# Review of nanobody variants against a Weissella phage tail protein

The target was a phage tail protein from Weissella.

Target sequence: MTSPLVELLRSLKKTLESETSIPVFFTWQDEQTFEPFIVLGEGNTDDSLSPKAGKAVTNLALQAHLFYPGESRIKVEDERNRVTGVLYKASNRIVNVASEVMKDDSVGREVYHVVITLSALI

Starting nanobody, numbered sequentially along the chain: QVQLQESGGGLVQAGGSLRLSCAGSGRTSSILNMAWFRQAPGKEREFVSSIIFIDDVTVYRDSVKGRFTIARDNAANAVYLQMNSLKPEDTAVYYCAARLLGSSEQYWGQGTQVTVSS

Backbone model:
Amino acid sequence: MTSPLVELLRSLKKTLESETSIPVFFTWQDEQTFEPFIVLGEGNTDDSLSPKAGKAVTNLALQAHLFYPGESRIKVEDERNRVTGVLYKASNRIVNVASEVMKDDSVGREVYHVVITLSALI
Amino acid sequence: QVQLQESGGGLVQAGGSLRLSCAGSGRTSSILNMAWFRQAPGKEREFVSSIIFIDDVTVYRDSVKGRFTIARDNAANAVYLQMNSLKPEDTAVYYCAARLLGSSEQYWGQGTQVTVSS
């Protein structure tokens, strides 16, 4: 018996990996994992949109984190567009996808970190 | 499902050069990217350089930029690391790593020793 959140996460991982070929993890990675990769998780659920007399509708806020090599801003923008497009189309339950690109050099190499926030009704 | 074999290590004087090679076998047509890591005695393994096979995007550890160059032989599904202007602090076992398309697993070679004498 699998929760709707877990079903969505597994579907997103499968769709992302098949469409982008980028490895997807459910847990944060250390410096032994080299780019590119995606960390998918950290969701919150919220029933505030549920009709009182109808079926429950849970509003889910979920993050995806794309880590990409820091040598080409053009390449990471292309990958951001591709990854967000895949996420938006992965389920009709996804209602919003937003993203922000940051540069991180805390691990002794330049890494782009794309934080992608998506909302879904499950 | 991918086996990696490093070669080209050895002893060299400071200021010298070495070229490491990493050859893959097995499911090599599925390789997404490859990287070099290194580990000095008593230290954690650290990233050196990587290359994405689709678009040849490379990245280097800050301390090796301008001295090391990663390149691949597309036909052989292999990478090499040209190491110039070597310093004693480059002394380490150098490991090749690979990531396959659509997989969370990283594959590691056995390592090759590089020793830079002063």

Every structure and every effect on binding described here was computed, not measured.

Variant 1. With phenylalanine in place of Leu32, in CDR1, predicted binding improved. The leucine had rested against target Pro23, whereas the ring lay against target Ser21, Ile22 and Pro36, suggesting that a broad, flat side chain covered this largely nonpolar patch better. Several other contacts shifted: binder Ser50 and Arg99 met target Phe34, for example, while binder Asp55 lost a hydrogen bond to target Tyr68. This variant became the baseline.

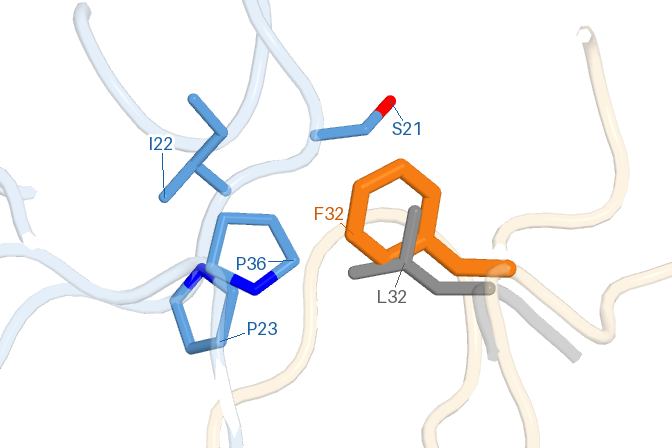
Phenylalanine (orange) in place of Leu32 (gray), with target Ser21, Ile22, Pro23 and Pro36 in blue. The close-ups each come from a single predicted structure, whose polar contacts are dashed; only those that persist from model to model count as bonds in the text.

Variant 2. With valine in place of Leu101, in CDR3, the variant was predicted to bind about as well as the baseline. Leucine had only grazed target Ser21, and valine sat more snugly against it, but a salt bridge between binder Lys65 and target Glu71 disappeared. The gain and the loss may have offset each other, and Leu101 was kept.

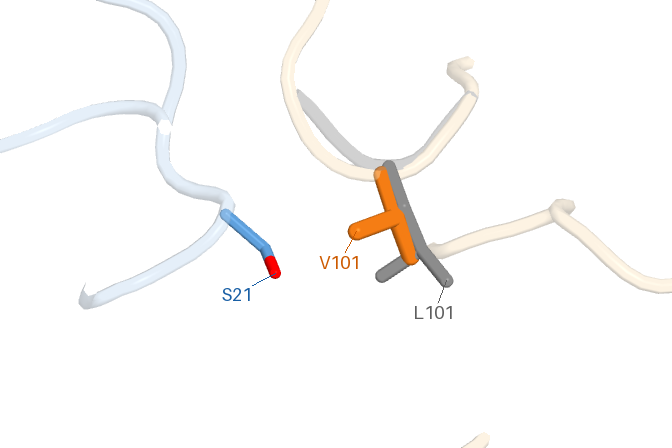
Valine in place of Leu101, with target Ser21.

Variant 3. With proline in place of Ile52 and asparagine in place of Asp55, both in CDR2, modelled engagement with the target faded sharply. Isoleucine had lain against target Pro36, Tyr68 and Pro69, but proline made no lasting contact. Position 55 only brushed target Tyr68 and Lys75 before and after, and binder Asn33 lost its hydrogen bond to the backbone of target Glu35. Losing the nonpolar contacts at 52 was a plausible cause, although neither mutation was tried alone. Both were discarded.

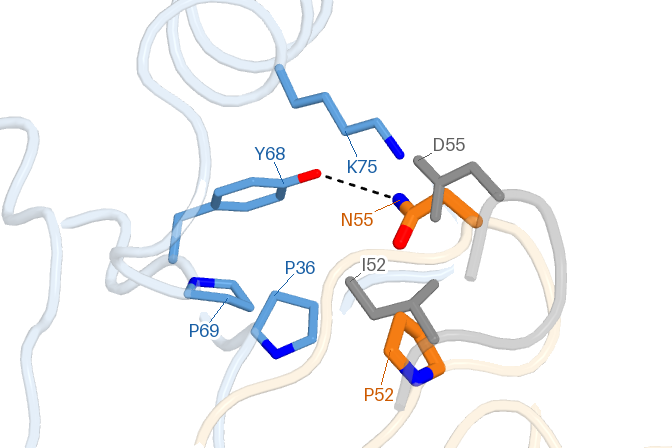
Proline in place of Ile52 and asparagine in place of Asp55, with target Pro36, Tyr68, Pro69 and Lys75.

Variant 4. Leucine in place of Ile52, together with threonine in place of Arg99 in CDR3, made for a better predicted binder. Leucine held on to target Pro36 but gave up Tyr68 and Pro69. Threonine preserved arginine's contacts with target Pro23 and Phe34, though both this position and binder Gln106 lost hydrogen bonds to the Phe34 backbone. Binder Ser104 gained a hydrogen bond to target Lys13. Removing a long, charged side chain from a nonpolar patch may have helped, but the credit could not be divided. Both mutations entered the baseline.

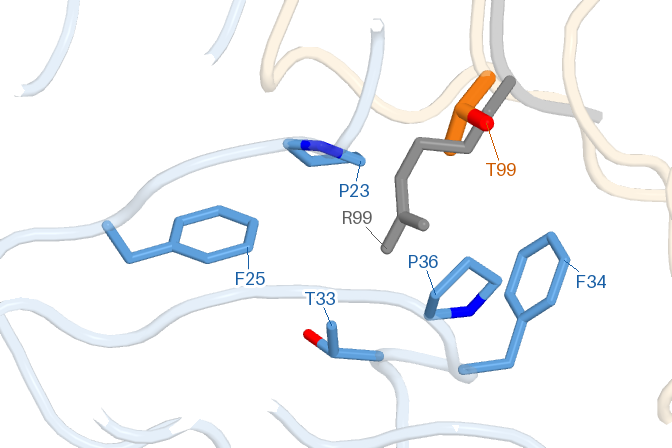
Threonine in place of Arg99, with target Pro23, Phe25, Thr33, Phe34 and Pro36.

Variant 5. With tyrosine in place of both Asp55 in CDR2 and Ser103 in CDR3, computed binding worsened. In the baseline, Asp55 now formed a salt bridge with target Lys75, which the uncharged tyrosine merely skimmed. Ser103 had been at the fringe of target Glu17 and Pro23, and its replacement scarcely reached Pro23. Binder Phe32 also withdrew from target Ile22 and Pro36. Gains elsewhere, including a hydrogen bond from binder Ser104 to target Glu17, apparently did not compensate, and the pair was dropped.

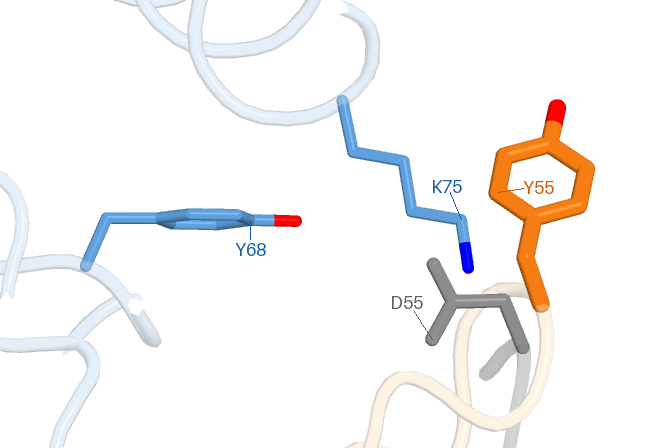
Tyrosine in place of Asp55, with target Tyr68 and Lys75.

Variant 6. The variant with proline in place of Ser104, in CDR3, was predicted to bind more weakly than the baseline. Serine had hydrogen-bonded to target Lys13 and nestled against Pro23 and Phe25, whereas proline retained only Phe25. Proline has no hydroxyl and constrains the backbone, either of which could have outweighed the new hydrogen bonds from binder Gly102 and Gln106 to the target's main chain. Ser104 stayed.

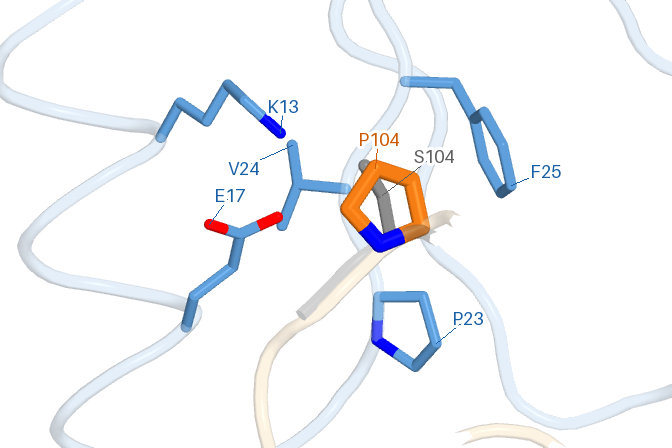
Proline in place of Ser104, with target Lys13, Glu17, Pro23, Val24 and Phe25.

Variant 7. With leucine in place of Val57, in CDR2, predicted engagement with the target intensified. Valine had touched target Pro69 and Lys75, and leucine kept these while extending to Tyr68 and Glu71. Its extra carbon probably let it fill space that valine had left open beside the tyrosine ring. Leu57 joined the baseline.

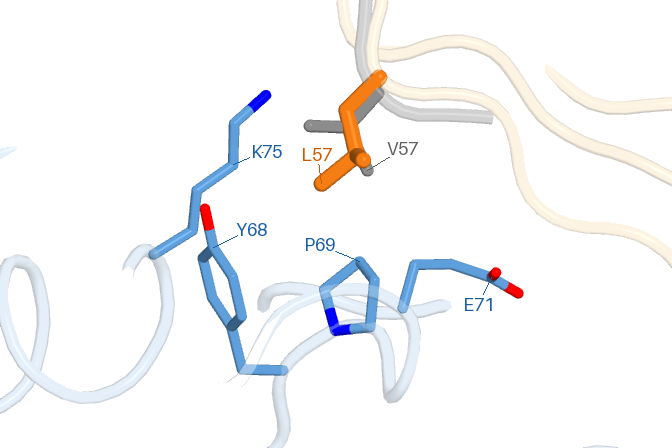
Leucine in place of Val57, with target Tyr68, Pro69, Glu71 and Lys75.

Variant 8. Histidine in place of Asn33 in CDR1, with valine in place of Gln106 in CDR3, made for a far worse predicted binder. Both original residues had leaned on target Phe34 and hydrogen-bonded to the target's backbone, Asn33 at Glu35 and Gln106 at Gln32. The variant could not be placed reliably on the target, so its contacts were unknown. Valine's side chain cannot form hydrogen bonds and histidine is bulkier than asparagine, so either could have been responsible. Neither was retained.

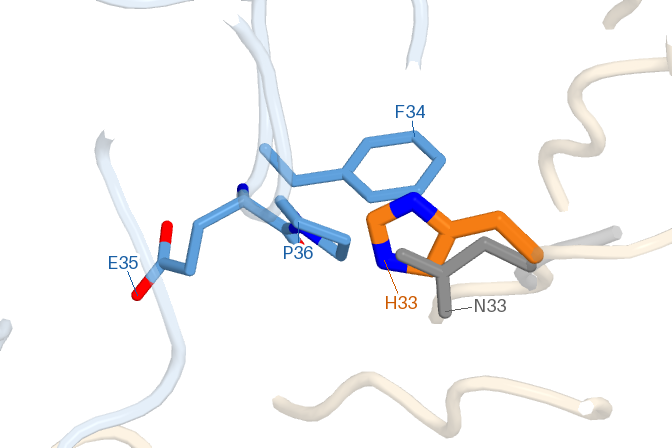
Histidine in place of Asn33, with target Phe34, Glu35 and Pro36.

Variant 9. With isoleucine in place of Leu57, modelled binding held about level. Isoleucine maintained the contacts with target Tyr68, Pro69 and Lys75 but let go of Glu71. This suggested that reaching Tyr68, which both isomers did and valine had not, mattered more than touching Glu71. The baseline kept leucine.

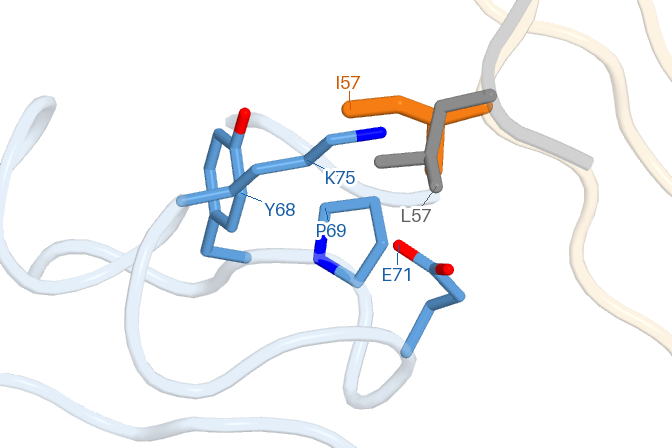
Isoleucine in place of Leu57, with target Tyr68, Pro69, Glu71 and Lys75.

Variant 10. Carrying proline in place of Ser104 and leucine in place of Gln106, this variant was predicted to bind less tightly than the baseline. Proline again lost target Lys13 and Pro23. Leucine lay against target Gln32 and Phe34 but could not reproduce glutamine's hydrogen bond to the Gln32 backbone, and binder Arg45, in the framework, lost its own hydrogen bonds to that residue. Because the proline had already been unfavorable alone, leucine's share was unclear. Both were set aside.

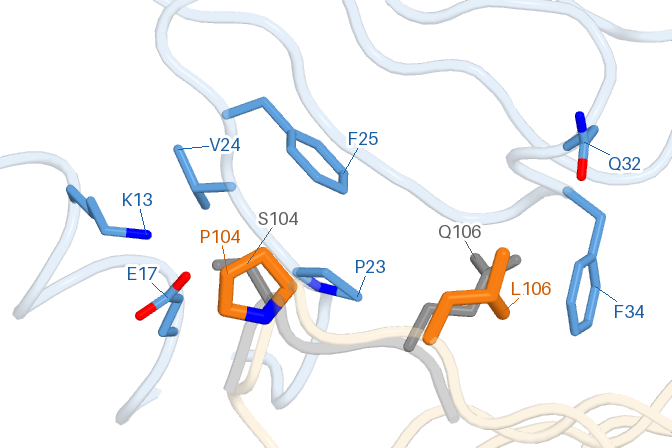
Proline in place of Ser104 and leucine in place of Gln106, with target residues including Lys13, Pro23, Phe25, Gln32 and Phe34.

Variant 11. With phenylalanine in place of Leu57, computed engagement with the target fell steeply. Leucine had fitted among target Tyr68, Pro69, Glu71 and Lys75, but no dependable arrangement of the complex emerged with phenylalanine. The rigid ring may have been too large for that space, though there were no trustworthy contacts to confirm it. The baseline was unchanged.

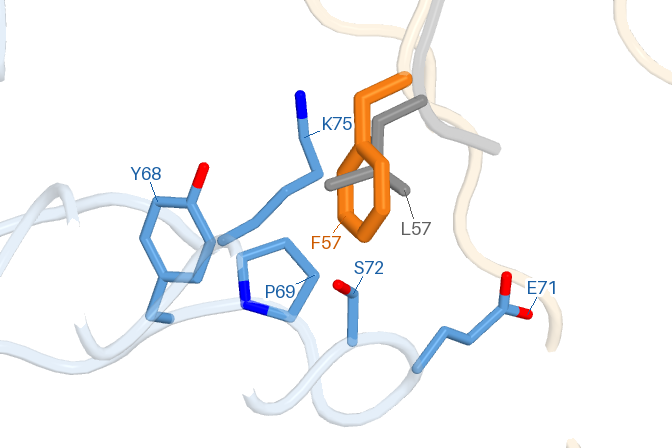
Phenylalanine in place of Leu57, with target Tyr68, Pro69, Glu71, Ser72 and Lys75.

Variant 12. Against this target, tryptophan in place of Leu57 made for a much poorer predicted binder. Leucine's seat beside target Tyr68 and Pro69 gave way to a complex whose geometry was uncertain. Taken with the other residues tried here, this pointed to a narrow size window, with valine too short and aromatic rings too bulky. Leu57 remained.

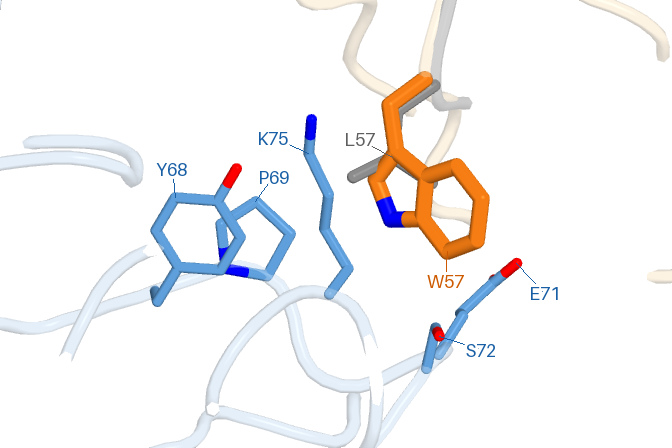
Tryptophan in place of Leu57, with target Tyr68, Pro69, Glu71, Ser72 and Lys75.

Variant 13. With methionine in place of Phe32 in CDR1 and alanine in place of Val59 in CDR2, predicted binding declined. The ring had by now spanned target Ser21, Ile22, Pro23 and Pro36, and methionine reached only the prolines. Valine had pressed against target Pro69, which alanine hardly met, and binder Leu57 lost target Glu71. Thinner nonpolar coverage at either mutated site could have explained the decline, despite new contacts from binder Leu101 and Gly102 to target Ser21. Neither mutation was carried forward.

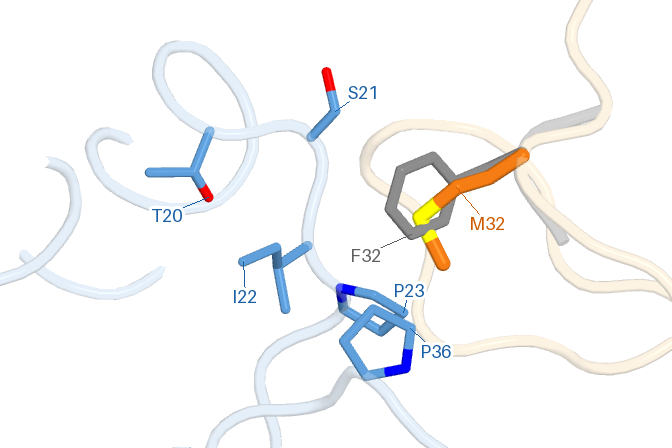
Methionine in place of Phe32, with target Thr20, Ser21, Ile22, Pro23 and Pro36.

Variant 14. The variant with glutamate in place of Asp55 and tyrosine in place of Ser103 was expected to bind far more weakly than the baseline. Glutamate preserved the salt bridge to target Lys75 and also lay against that residue, while position 103 stayed marginal to target Pro23. These local contacts did not explain so large a drop. Binder Phe32, however, came away from target Ser21, Ile22 and Pro36, hinting at an indirect disturbance of CDR1. The pair was not adopted.

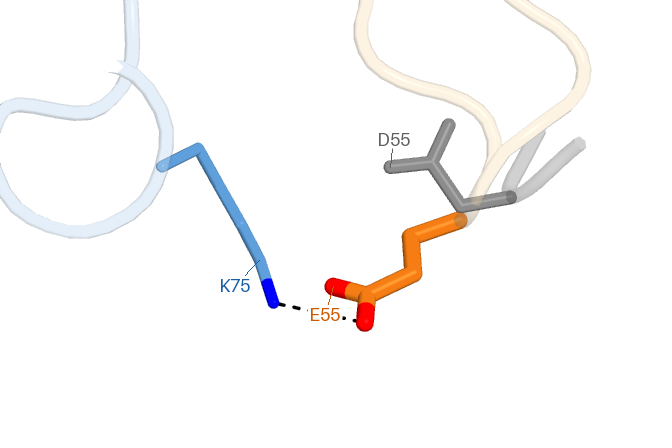
Glutamate in place of Asp55, with target Lys75.

Variant 15. With leucine in place of Thr99, modelled binding worsened greatly. Both side chains contacted target Pro23 and Phe34. Elsewhere, binder Phe32 lost target Ile22, and binder Gln106 gained a hydrogen bond to the backbone of target Phe34. Such modest shifts did not account for the size of the loss. A preference for a small polar residue at 99 would fit both this result and the earlier replacement of arginine, but remained an inference. Thr99 was kept.

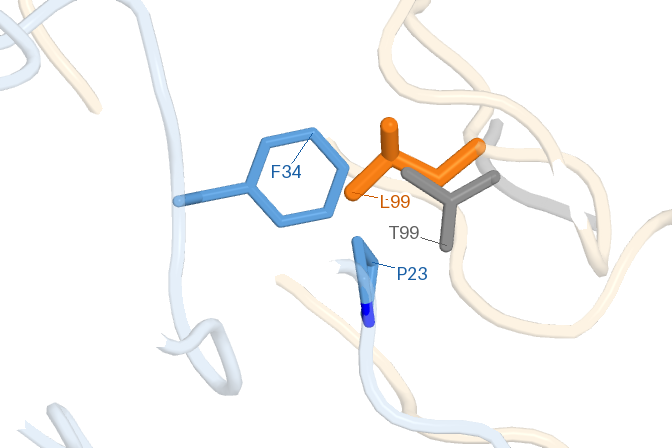
Leucine in place of Thr99, with target Pro23 and Phe34.

Variant 16. Tryptophan in place of the binder's Met34, in CDR1, made for a worse predicted binder. Neither side chain had more than a glancing contact with the target's Phe34. Binder Leu52 gained target Pro69, but binder Phe32 lost target Ile22, Pro23 and Pro36. This methionine usually points into a nanobody's core, so a large ring there may have displaced the loop from within. The mutation was dropped.

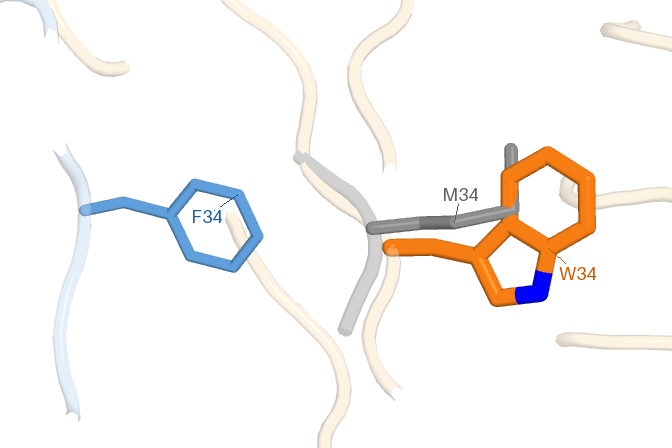
Tryptophan in place of binder Met34, with target Phe34.

Variant 17. With aspartate in place of Gln106, predicted engagement with the target weakened severely. Glutamine had bonded to the backbone of target Gln32 and rested on Phe34. The variant was modelled in a different orientation, with aspartate touching and hydrogen-bonding to target Thr2 instead. Aspartate was probably too short for the original bond, and its charge may have been unwelcome near target Glu31 and Glu35. Gln106 stayed in the baseline.

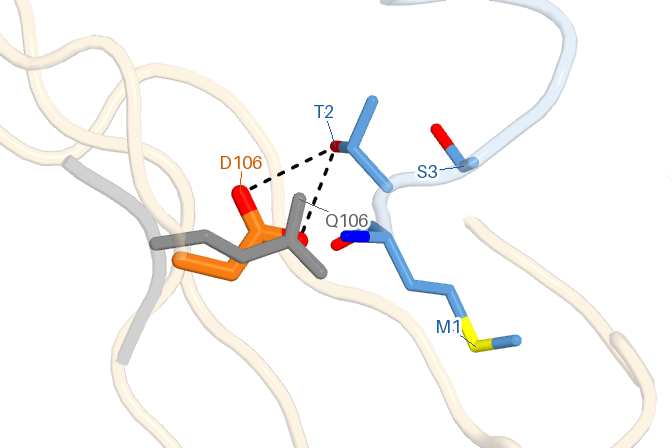
Aspartate in place of Gln106, with the baseline binder overlaid on the variant and target Met1, Thr2 and Ser3 shown.

Variant 18. With glutamate in place of Asp55 as its only mutation, the variant was predicted to bind more weakly than the baseline. The salt bridge to target Lys75 survived, joined by closer contact and a hydrogen bond from the glutamate's backbone. Binder Val59 gained target Arg109, while binder Phe32 lost target Pro23. The contacts gave no clear reason for the decline. It was milder than in variant 14, suggesting that Tyr103 had added to the harm there. Asp55 was retained.

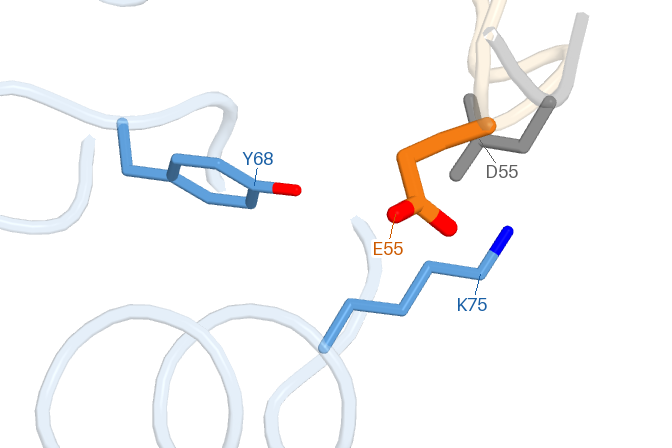
Glutamate in place of Asp55, with target Tyr68 and Lys75.

The best design overall was variant 7, which carried phenylalanine in place of Leu32, leucine in place of both Ile52 and Val57, and threonine in place of Arg99. It was predicted to bind far better than the starting nanobody, and its interface was modelled with confidence.

Final sequence: QVQLQESGGGLVQAGGSLRLSCAGSGRTSSIFNMAWFRQAPGKEREFVSSILFIDDLTVYRDSVKGRFTIARDNAANAVYLQMNSLKPEDTAVYYCAATLLGSSEQYWGQGTQVTVSS

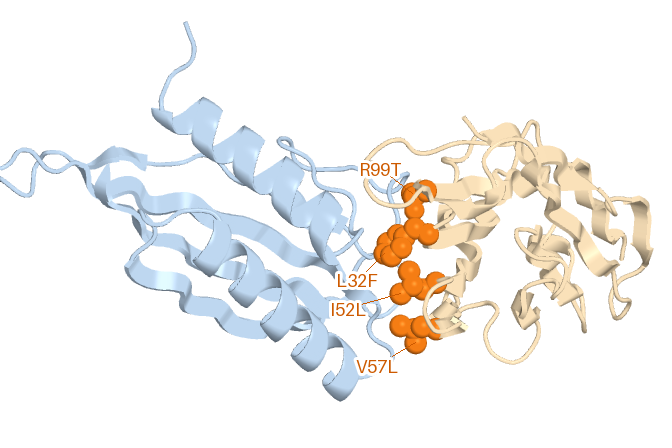
The whole final complex, with the target pale blue, the binder pale orange and the side chains that differ from the start as orange spheres.

The predictions favored a binder that surrounded target Phe34, here with Asn33, Ala35, Phe37, Phe47, Ser50, Thr99 and Gln106. Around this center, binder Asn33 and Gln106 hydrogen-bonded to the target's backbone, while framework Arg45 and Asp62 held target Gln32 and Gly108, respectively. Every variant that replaced Asn33 or Gln106 fared worse, so neutral amides looked safest at both, although Asn33 was never changed alone and the framework was not varied.

On either side of that center, the predictions favored closely sized nonpolar residues: phenylalanine at 32, over target Ser21 to Pro23 and Pro36, and leucine or isoleucine at 57, against target Tyr68 and Pro69. They also favored short polar residues, with aspartate at 55 facing target Lys75, threonine at 99, and serine at 104 facing target Lys13. Support for aliphatic side chains at 52 and 59 came only from paired mutations.

The changes to avoid, on these predictions, were phenylalanine or tryptophan at 57, leucine at 99 and aspartate at 106, followed by tryptophan at 34, glutamate at 55 and proline at 104. Proline at 52 and tyrosine at 55 or 103 were suspect but never isolated. Several unfavorable variants loosened binder Phe32 without mutating it, so its fit against the target appeared worth preserving through any change elsewhere.